A tryptophan lies on a β-sheet among aromatic, aliphatic and charged side chains, marking the site on this target, a protein of the polyketide cyclase / dehydrase and lipid transport family from Intrasporangiaceae.

Target sequence: MRVGRVDVVDDTFVRGPAEDVRTALDARGLPDPGTAGWPRGCGVEEVEDRGAKGVRWVSTGRLVGSMEIWLEPVPGGTLVHHYVRGAGRHPWRSPATLARDHTVGWKRLVHEVKDEIEGRAQTAG

Starting minibinder, 65 residues: DLLRIKRKVKELLKERGLDPYDFKIIAIENGIVYIRVRNIDVDDDYPEPRKRFKNLQVPLEKLLQ

Modelled complex:
Amino acid sequence: MRVGRVDVVDDTFVRGPAEDVRTALDARGLPDPGTAGWPRGCGVEEVEDRGAKGVRWVSTGRLVGSMEIWLEPVPGGTLVHHYVRGAGRHPWRSPATLARDHTVGWKRLVHEVKDEIEGRAQTAG
Amino acid sequence: DLLRIKRKVKELLKERGLDPYDFKIIAIENGIVYIRVRNIDVDDDYPEPRKRFKNLQVPLEKLLQ
């Protein structure tokens, strides 16, 4: 059992309103444990839904802690902030590996959202 | 040039009493530099992760003058 701190912080600029970002994230099944944006082997429970401002969850299993998405409206778009923090409890993966793998999965997912929204805005004129 | 922008951000953080060595430029969009800097007034183990940082928006034009 590899036990230790997992701490992920990610920020992504999306050229679109927070409401559209939230809708696109929801369409991808957050906080579904099978989604690439979530650590595998975790149970998650929503503890606060702030609508267009974001969502917070607590996790159990291979990561015991918290997860958050905060959507900050800014000039010309939204800053999508993502935080994951807790204790990694994986049988054979280090906490650093858990953090890195989650970051990669989250970046892929949030960039899919970014591409969708920014492509929509480009075609809508 | 990003190196010049990073140097200017360090200077700005020093002037504002913020940590000039623990920051990240998150984006430069529409002439604005978005910066995440570690909030040294909050312990690293604070339960709300967003409180461990301060987020700044600085016009690029002002930064490079």

Every structure and binding effect described here is computed, not measured. Mutations are always in the binder, and the residues it contacts belong to the target.

What does p.Asp44Gly + p.Arg50Gln + p.Phe53Arg do? Binder Asp44 forms a salt bridge with Arg5 and a backbone hydrogen bond with Arg85, while binder Arg50 and Phe53 both rest on Tyr83, the latter also on Val9. The modelled interface deteriorates sharply, and the binder cannot be reliably placed. Putting a charge on a hydrophobic patch may contribute, but the three effects cannot be separated.

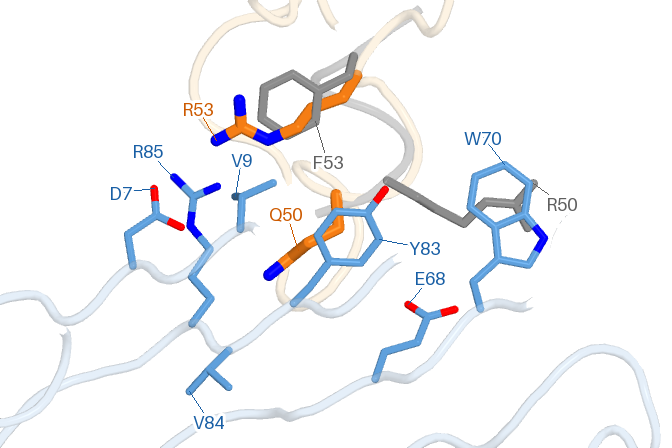
Mutations p.Arg50Gln + p.Phe53Arg, with old side chains gray, new ones orange and target residues, including Val9, Trp70 and Tyr83, blue. In every panel, a dashed line is a polar contact in that particular model; the discussion ignores those that don't recur across predictions.

How does p.Ile26Tyr + p.Pro47Asp + p.Asn55His fare? Ile26 lies against target Asp11, Pro47 has no stable partner, and Asn55 grazes Trp70, Glu72 and His81. Predicted affinity is much lower than at the start. Tyr26 adds Leu79, Asp47 brushes Arg56 and Ser66, and His55 meets His81 and hydrogen-bonds to Tyr83. However, binder Ala27 leaves Phe13 and binder Tyr34 loses its hydrogen bond to the Pro75 backbone, suggesting that added bulk displaces the strands.

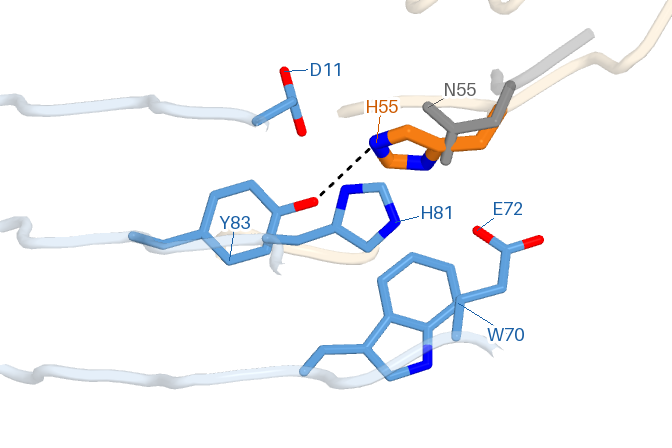
The p.Asn55His mutation near target Glu72, His81 and Tyr83.

What about p.Ile26Tyr + p.Tyr46Trp? Ile26 touches target Asp11, and the Tyr46 backbone bonds to Arg85. The predicted effect is strongly negative. Trp46 spreads over Arg5, Asp7, Arg85 and Gly86, and Tyr26 reaches Leu79, but binder Ala27 again loses Phe13. Both Tyr26 candidates share that loss, so the ring may be too large here.

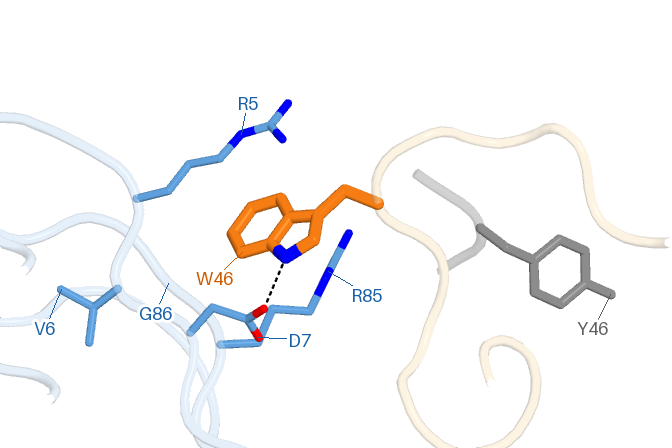
The p.Tyr46Trp mutation beside target Arg5, Asp7 and Arg85, with the old binder overlaid on the new pose.

What happens with p.Gln57Leu? Gln57, on the third strand, only skims target Glu72, Val74 and Pro75. The mutation is predicted to boost binding and is carried forward. Leu57 settles against Pro75, and binder Asn55 gains a hydrogen bond to Glu72. A nonpolar side chain probably suits this nonpolar target loop better than an amide does.

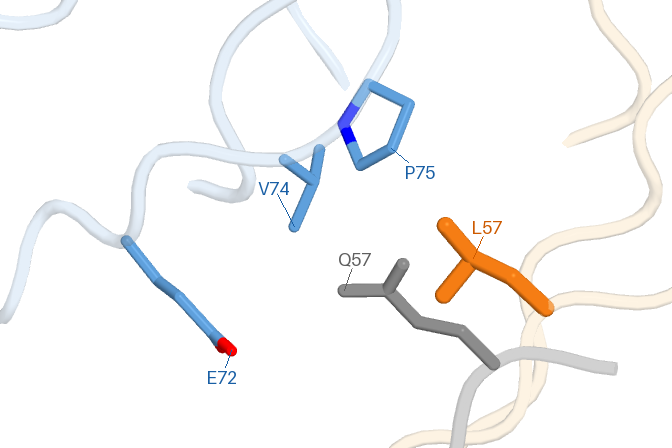
The p.Gln57Leu mutation beside target Glu72, Val74 and Pro75.

What does p.Pro47Asp do alone? In the best design so far, this loop proline lightly touches target Arg85. Predicted affinity is lower. Asp47 finds no lasting partner, and the contacts do not explain the drop well.

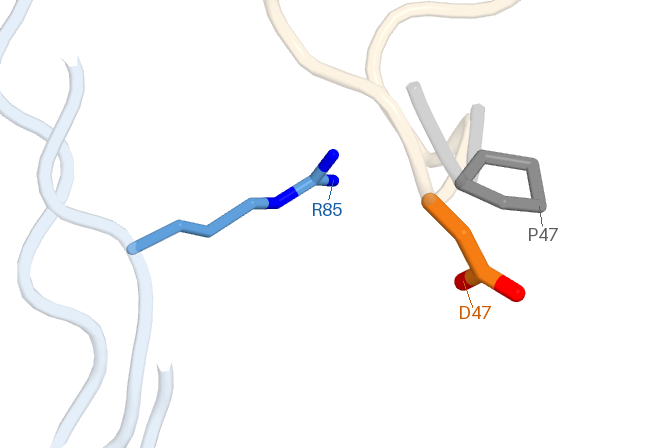
The p.Pro47Asp mutation with target Arg85.

And p.Pro47Asp + p.Arg50His + p.Asn55Ser? Pro47 brushes Arg85, Asn55 bonds to Glu72, and binder Arg50 lies on Trp70 and Tyr83, close to the target's own Arg50. The modelled interface improves, and all three mutations are kept. His50 retains the aromatic contacts and hydrogen-bonds to Glu68, probably easing repulsion as well. The Asp47 backbone bonds to Arg56, Ser55 holds Glu72, and binder Leu57 now reaches Val74. This candidate alone cannot apportion the credit.

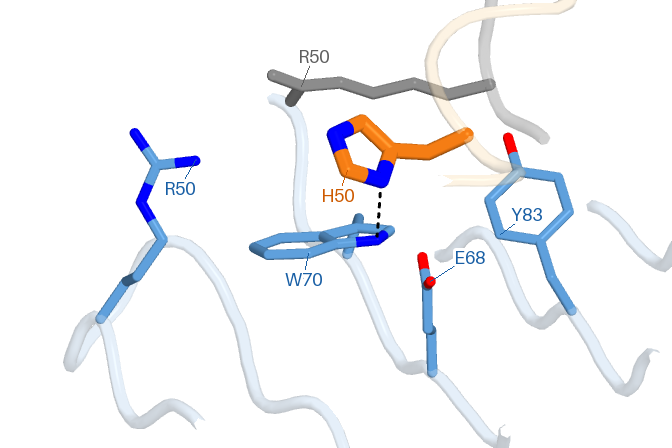
The p.Arg50His mutation among target Arg50, Glu68, Trp70 and Tyr83.

What follows from p.Ile26Asn + p.Arg36Gly + p.Arg52Gln? Ile26 now touches target Asp11, Thr12 and Leu79, Arg36 lies across Val9 and pairs with Asp11, and Arg52 pairs with Asp7. The set is predicted to diminish binding greatly, and no dependable binding mode emerges. Removing strand packing and salt bridges together likely leaves too little support.

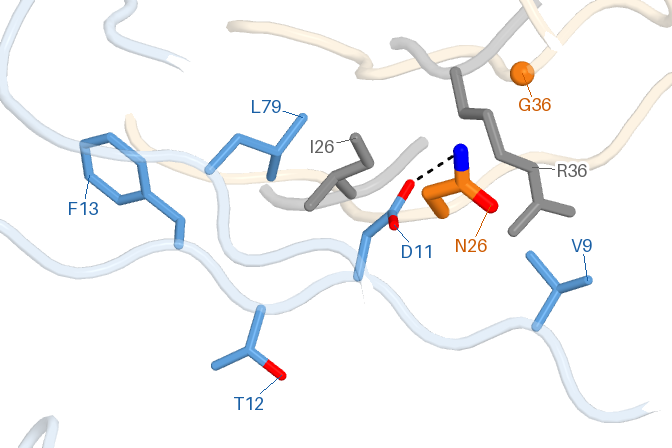
Mutations p.Ile26Asn + p.Arg36Gly facing target Val9, Asp11, Thr12 and Leu79.

How does p.Arg52Lys + p.Ser55Glu compare? Arg52 bridges to target Asp7, and Ser55 bonds to Glu72. Predicted affinity is far lower. Lys52 loses the salt bridge but stays near positive Arg85, while Glu55 presses on Leu79 and His81 close to acidic Asp11 and Glu72. Repulsion at either position could be responsible.

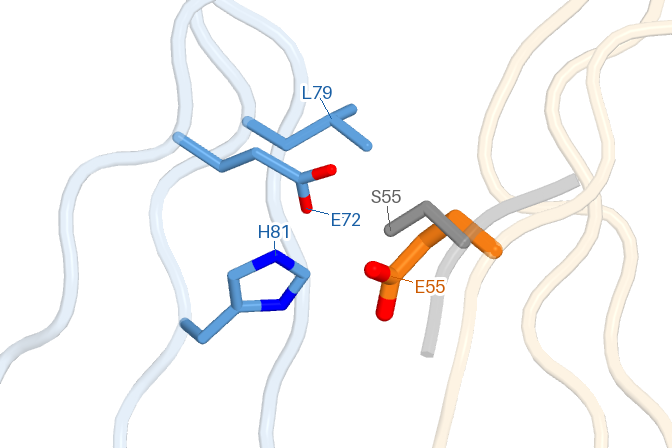
The p.Ser55Glu mutation near target Glu72, Leu79 and His81.

What is the effect of p.Leu2Met? Leu2 sits in the first helix, with no regular target contact. Predicted affinity is about the same, and leucine stays. Methionine does not engage the target either, which probably explains the result.

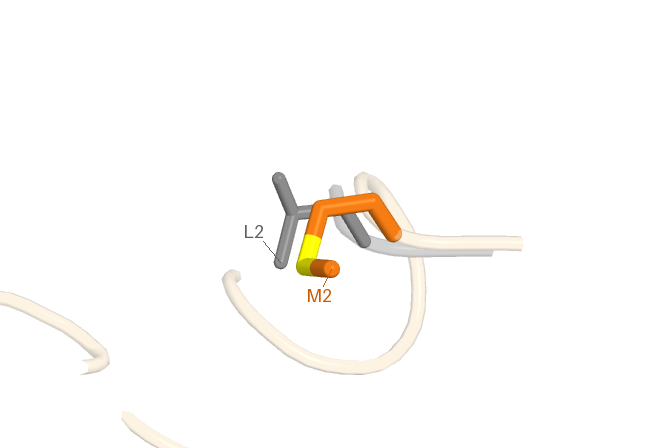
The p.Leu2Met mutation, with no target residue near enough to draw.

What about p.Glu61Ala? Glu61 is a loop residue without a consistent target partner. The predicted effect is neutral, and the mutation is not kept. Ala61 also makes no steady contact, so this charge seems unimportant to the interface.

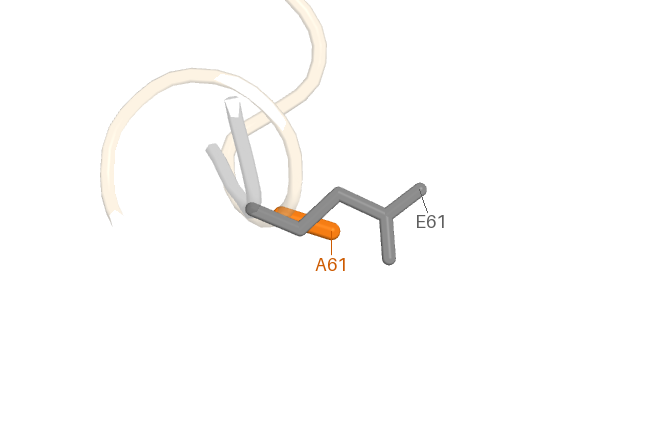
The p.Glu61Ala mutation, with no target residue within drawing range.

How does p.Tyr34Leu + p.Arg36Lys + p.Arg52Asp fare? Tyr34 touches target Phe13, Val74 and Leu79 and bonds to the Pro75 backbone, while Arg36 and Arg52 pair with Asp11 and Asp7, respectively. The modelled interface deteriorates. Lys36 preserves its salt bridge and adds hydrogen bonds to His81 and Tyr83, and Asp52 pairs with Arg85. Leu34, shorter and lacking a hydroxyl, gives up Val74 and Pro75, which may outweigh those gains.

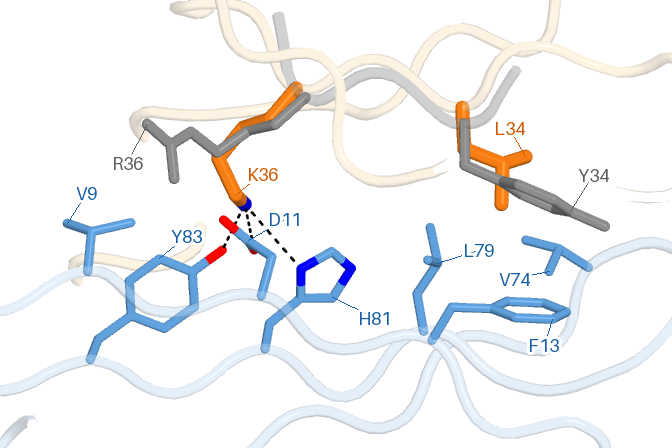
Mutations p.Tyr34Leu + p.Arg36Lys facing target Asp11, Phe13, Val74 and Leu79.

What does p.Ser55Asn do? Ser55 hydrogen-bonds to target Glu72, and this mutation restores the starting residue. It is predicted to diminish binding sharply. Asn55 keeps the bond and adds contact with Leu79, yet binder Leu57 loses Val74 and binder Arg36 loses its packing against Asp11. Serine therefore matters in this design, probably because its small size lets neighbouring residues sit close.

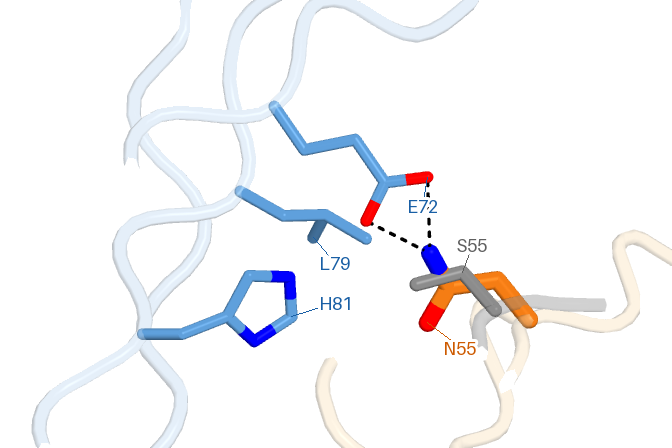
The p.Ser55Asn mutation beside target Glu72, Leu79 and His81.

What happens with p.Glu29Gln + p.Arg36His + p.Pro49Trp? Glu29 touches target Phe13 and pairs with Arg15, Arg36 pairs with Asp11, and Pro49 rests on Tyr83 and Arg85. The predicted effect is strongly negative, and the binder's placement becomes uncertain. Lost charge pairing or a bulky ring in the loop could each contribute.

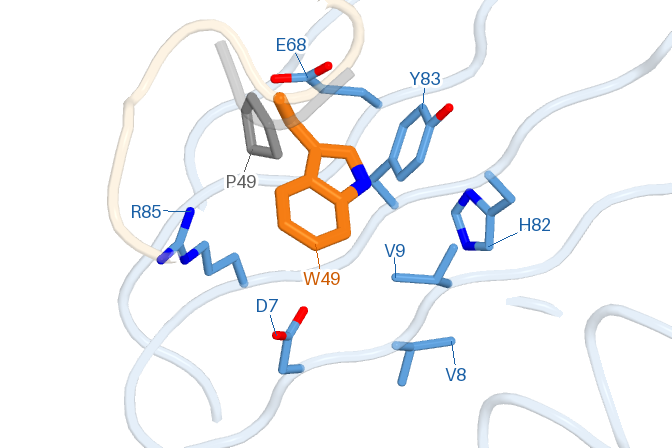
The p.Pro49Trp mutation near target Glu68, Tyr83 and Arg85, overlaid on the earlier design's pose.

And p.Pro49Gly + p.His50Pro? Pro49 contacts target Tyr83 and Arg85, while His50 bonds to Glu68 and lies on Trp70 and Tyr83. Predicted affinity is essentially unchanged, so the best design so far stands. The Gly49 backbone takes over bonding to Glu68, Pro50 keeps the aromatic contacts, and binder Asp47 forms a salt bridge with Arg56. The loop appears to trade interactions of similar worth.

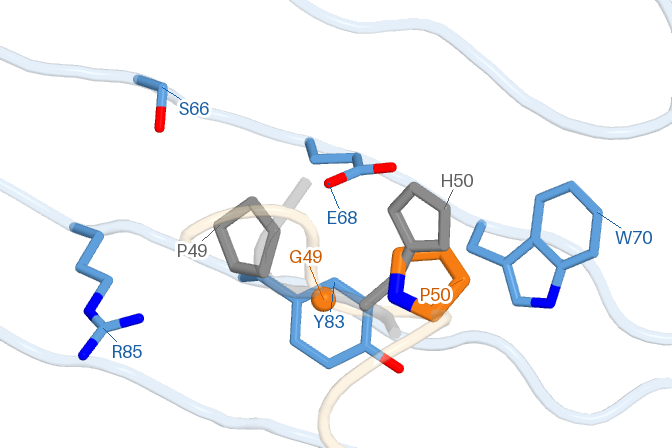
Mutations p.Pro49Gly + p.His50Pro near target Glu68, Trp70, Tyr83 and Arg85.

What comes of p.Arg36Glu + p.Glu48Leu? Arg36 engages target Val9 and Asp11, whereas binder Glu48 has no persistent contact. The modelled interface deteriorates severely, leaving no trustworthy arrangement of the complex. The likelier cause is the charge reversal facing Asp11, though it is not tested alone.

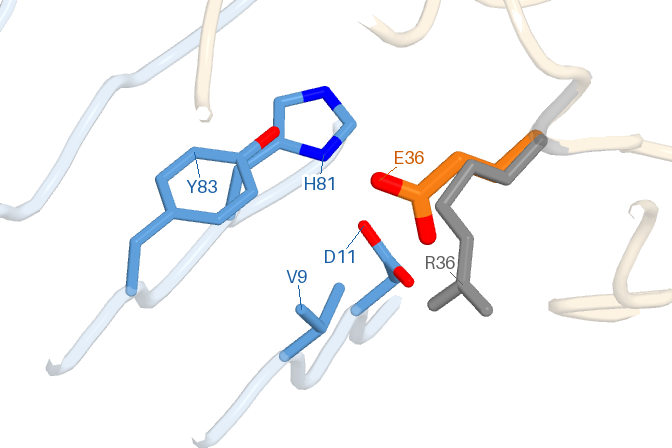
The p.Arg36Glu mutation near target Val9 and Asp11, overlaid on the earlier design's pose.

How does p.Asp45Trp + p.His50Leu + p.Phe53Tyr compare? The Asp45 backbone bonds to target Arg85, His50 engages Glu68, Trp70 and Tyr83, and Phe53 covers Val9 and Tyr83. The predicted effect is negative. Trp45 has no stable partner, Leu50 keeps the aromatic contacts without the Glu68 bond, and Tyr53 loses Tyr83. Any of these losses may account for the decline.

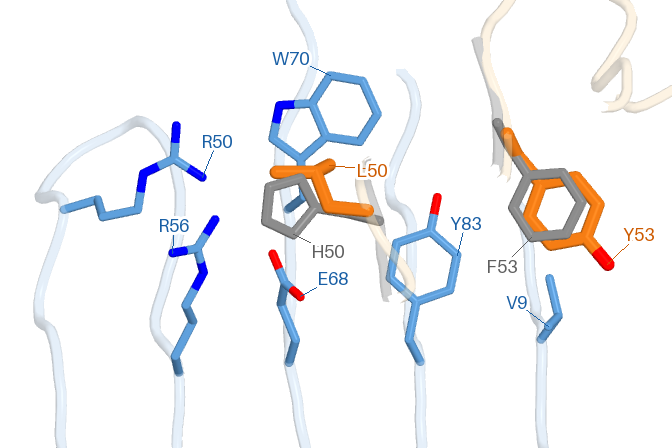
Mutations p.His50Leu + p.Phe53Tyr among target Val9, Glu68, Trp70 and Tyr83.

What does p.Glu29Asp + p.Pro49Gly do? Glu29 touches target Phe13 and pairs with Arg15, and Pro49 sits on Tyr83 and Arg85. Predicted affinity is higher, and both mutations are kept. Asp29 retains its contacts and also packs against Arg15, the Gly49 backbone bonds to Glu68, and the backbones of binder Asp44 and Tyr46 regain Arg85. The shorter acid may fit more snugly and glycine may let the loop resettle, but neither is isolated, and Gly49 brings no net gain alongside Pro50.

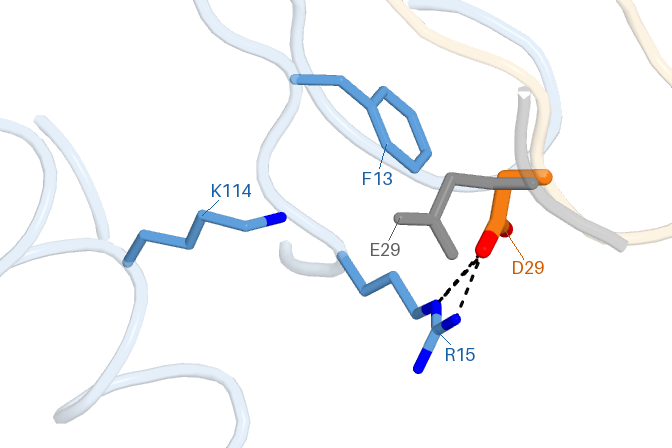
The p.Glu29Asp mutation beside target Phe13, Arg15 and Lys114.

Which design is best overall? It is this last candidate, which carries p.Glu29Asp + p.Pro47Asp + p.Pro49Gly + p.Arg50His + p.Asn55Ser + p.Gln57Leu. Its predicted affinity is far higher than the starting design's, and its interface is modelled with confidence.

Final sequence: DLLRIKRKVKELLKERGLDPYDFKIIAIDNGIVYIRVRNIDVDDDYDEGHKRFKSLLVPLEKLLQ

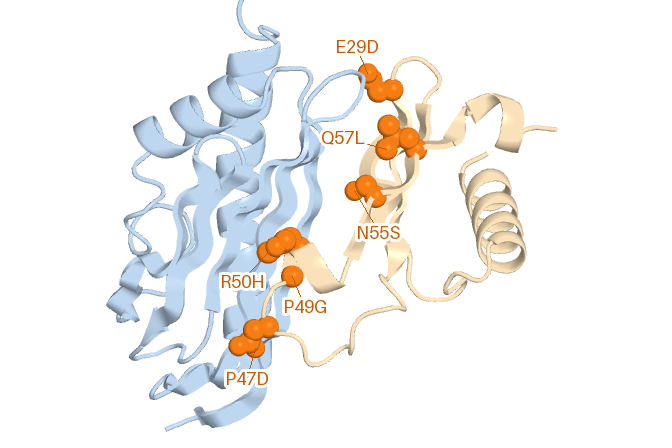
The final complex, with the target pale blue, the binder pale orange and side chains that differ from the start as orange spheres.

What does this target want from a binder? The predictions favor hydrophobic strand residues that fit closely: Ile26 on target Thr12 and Leu79, Ala27 on Phe13, Phe53 on Val9 and Tyr83, and Leu57 on Val74 and Pro75. Binder Tyr34 supplies both a ring for packing and a hydrogen bond to the Pro75 backbone. They also favor a positive side chain at binder position 36 for Asp11, an acid at 29 for Arg15, and a small hydrogen-bonding residue at 55 for Glu72. The binder's loop fares well with Gly49 and His50 bonding to Glu68, the histidine resting on Trp70, and backbone groups meeting Arg85.

The evidence is cleanest for Ser55 and Leu57, each tested by a single mutation, while most other preferences are inferred from combinations and contacts. The predictions disfavor larger residues at 55, tyrosine at 26, loss of the positive charge at 36, and Asp47 introduced alone. Extra contacts from a bigger side chain tend not to pay when neighbouring residues lose theirs.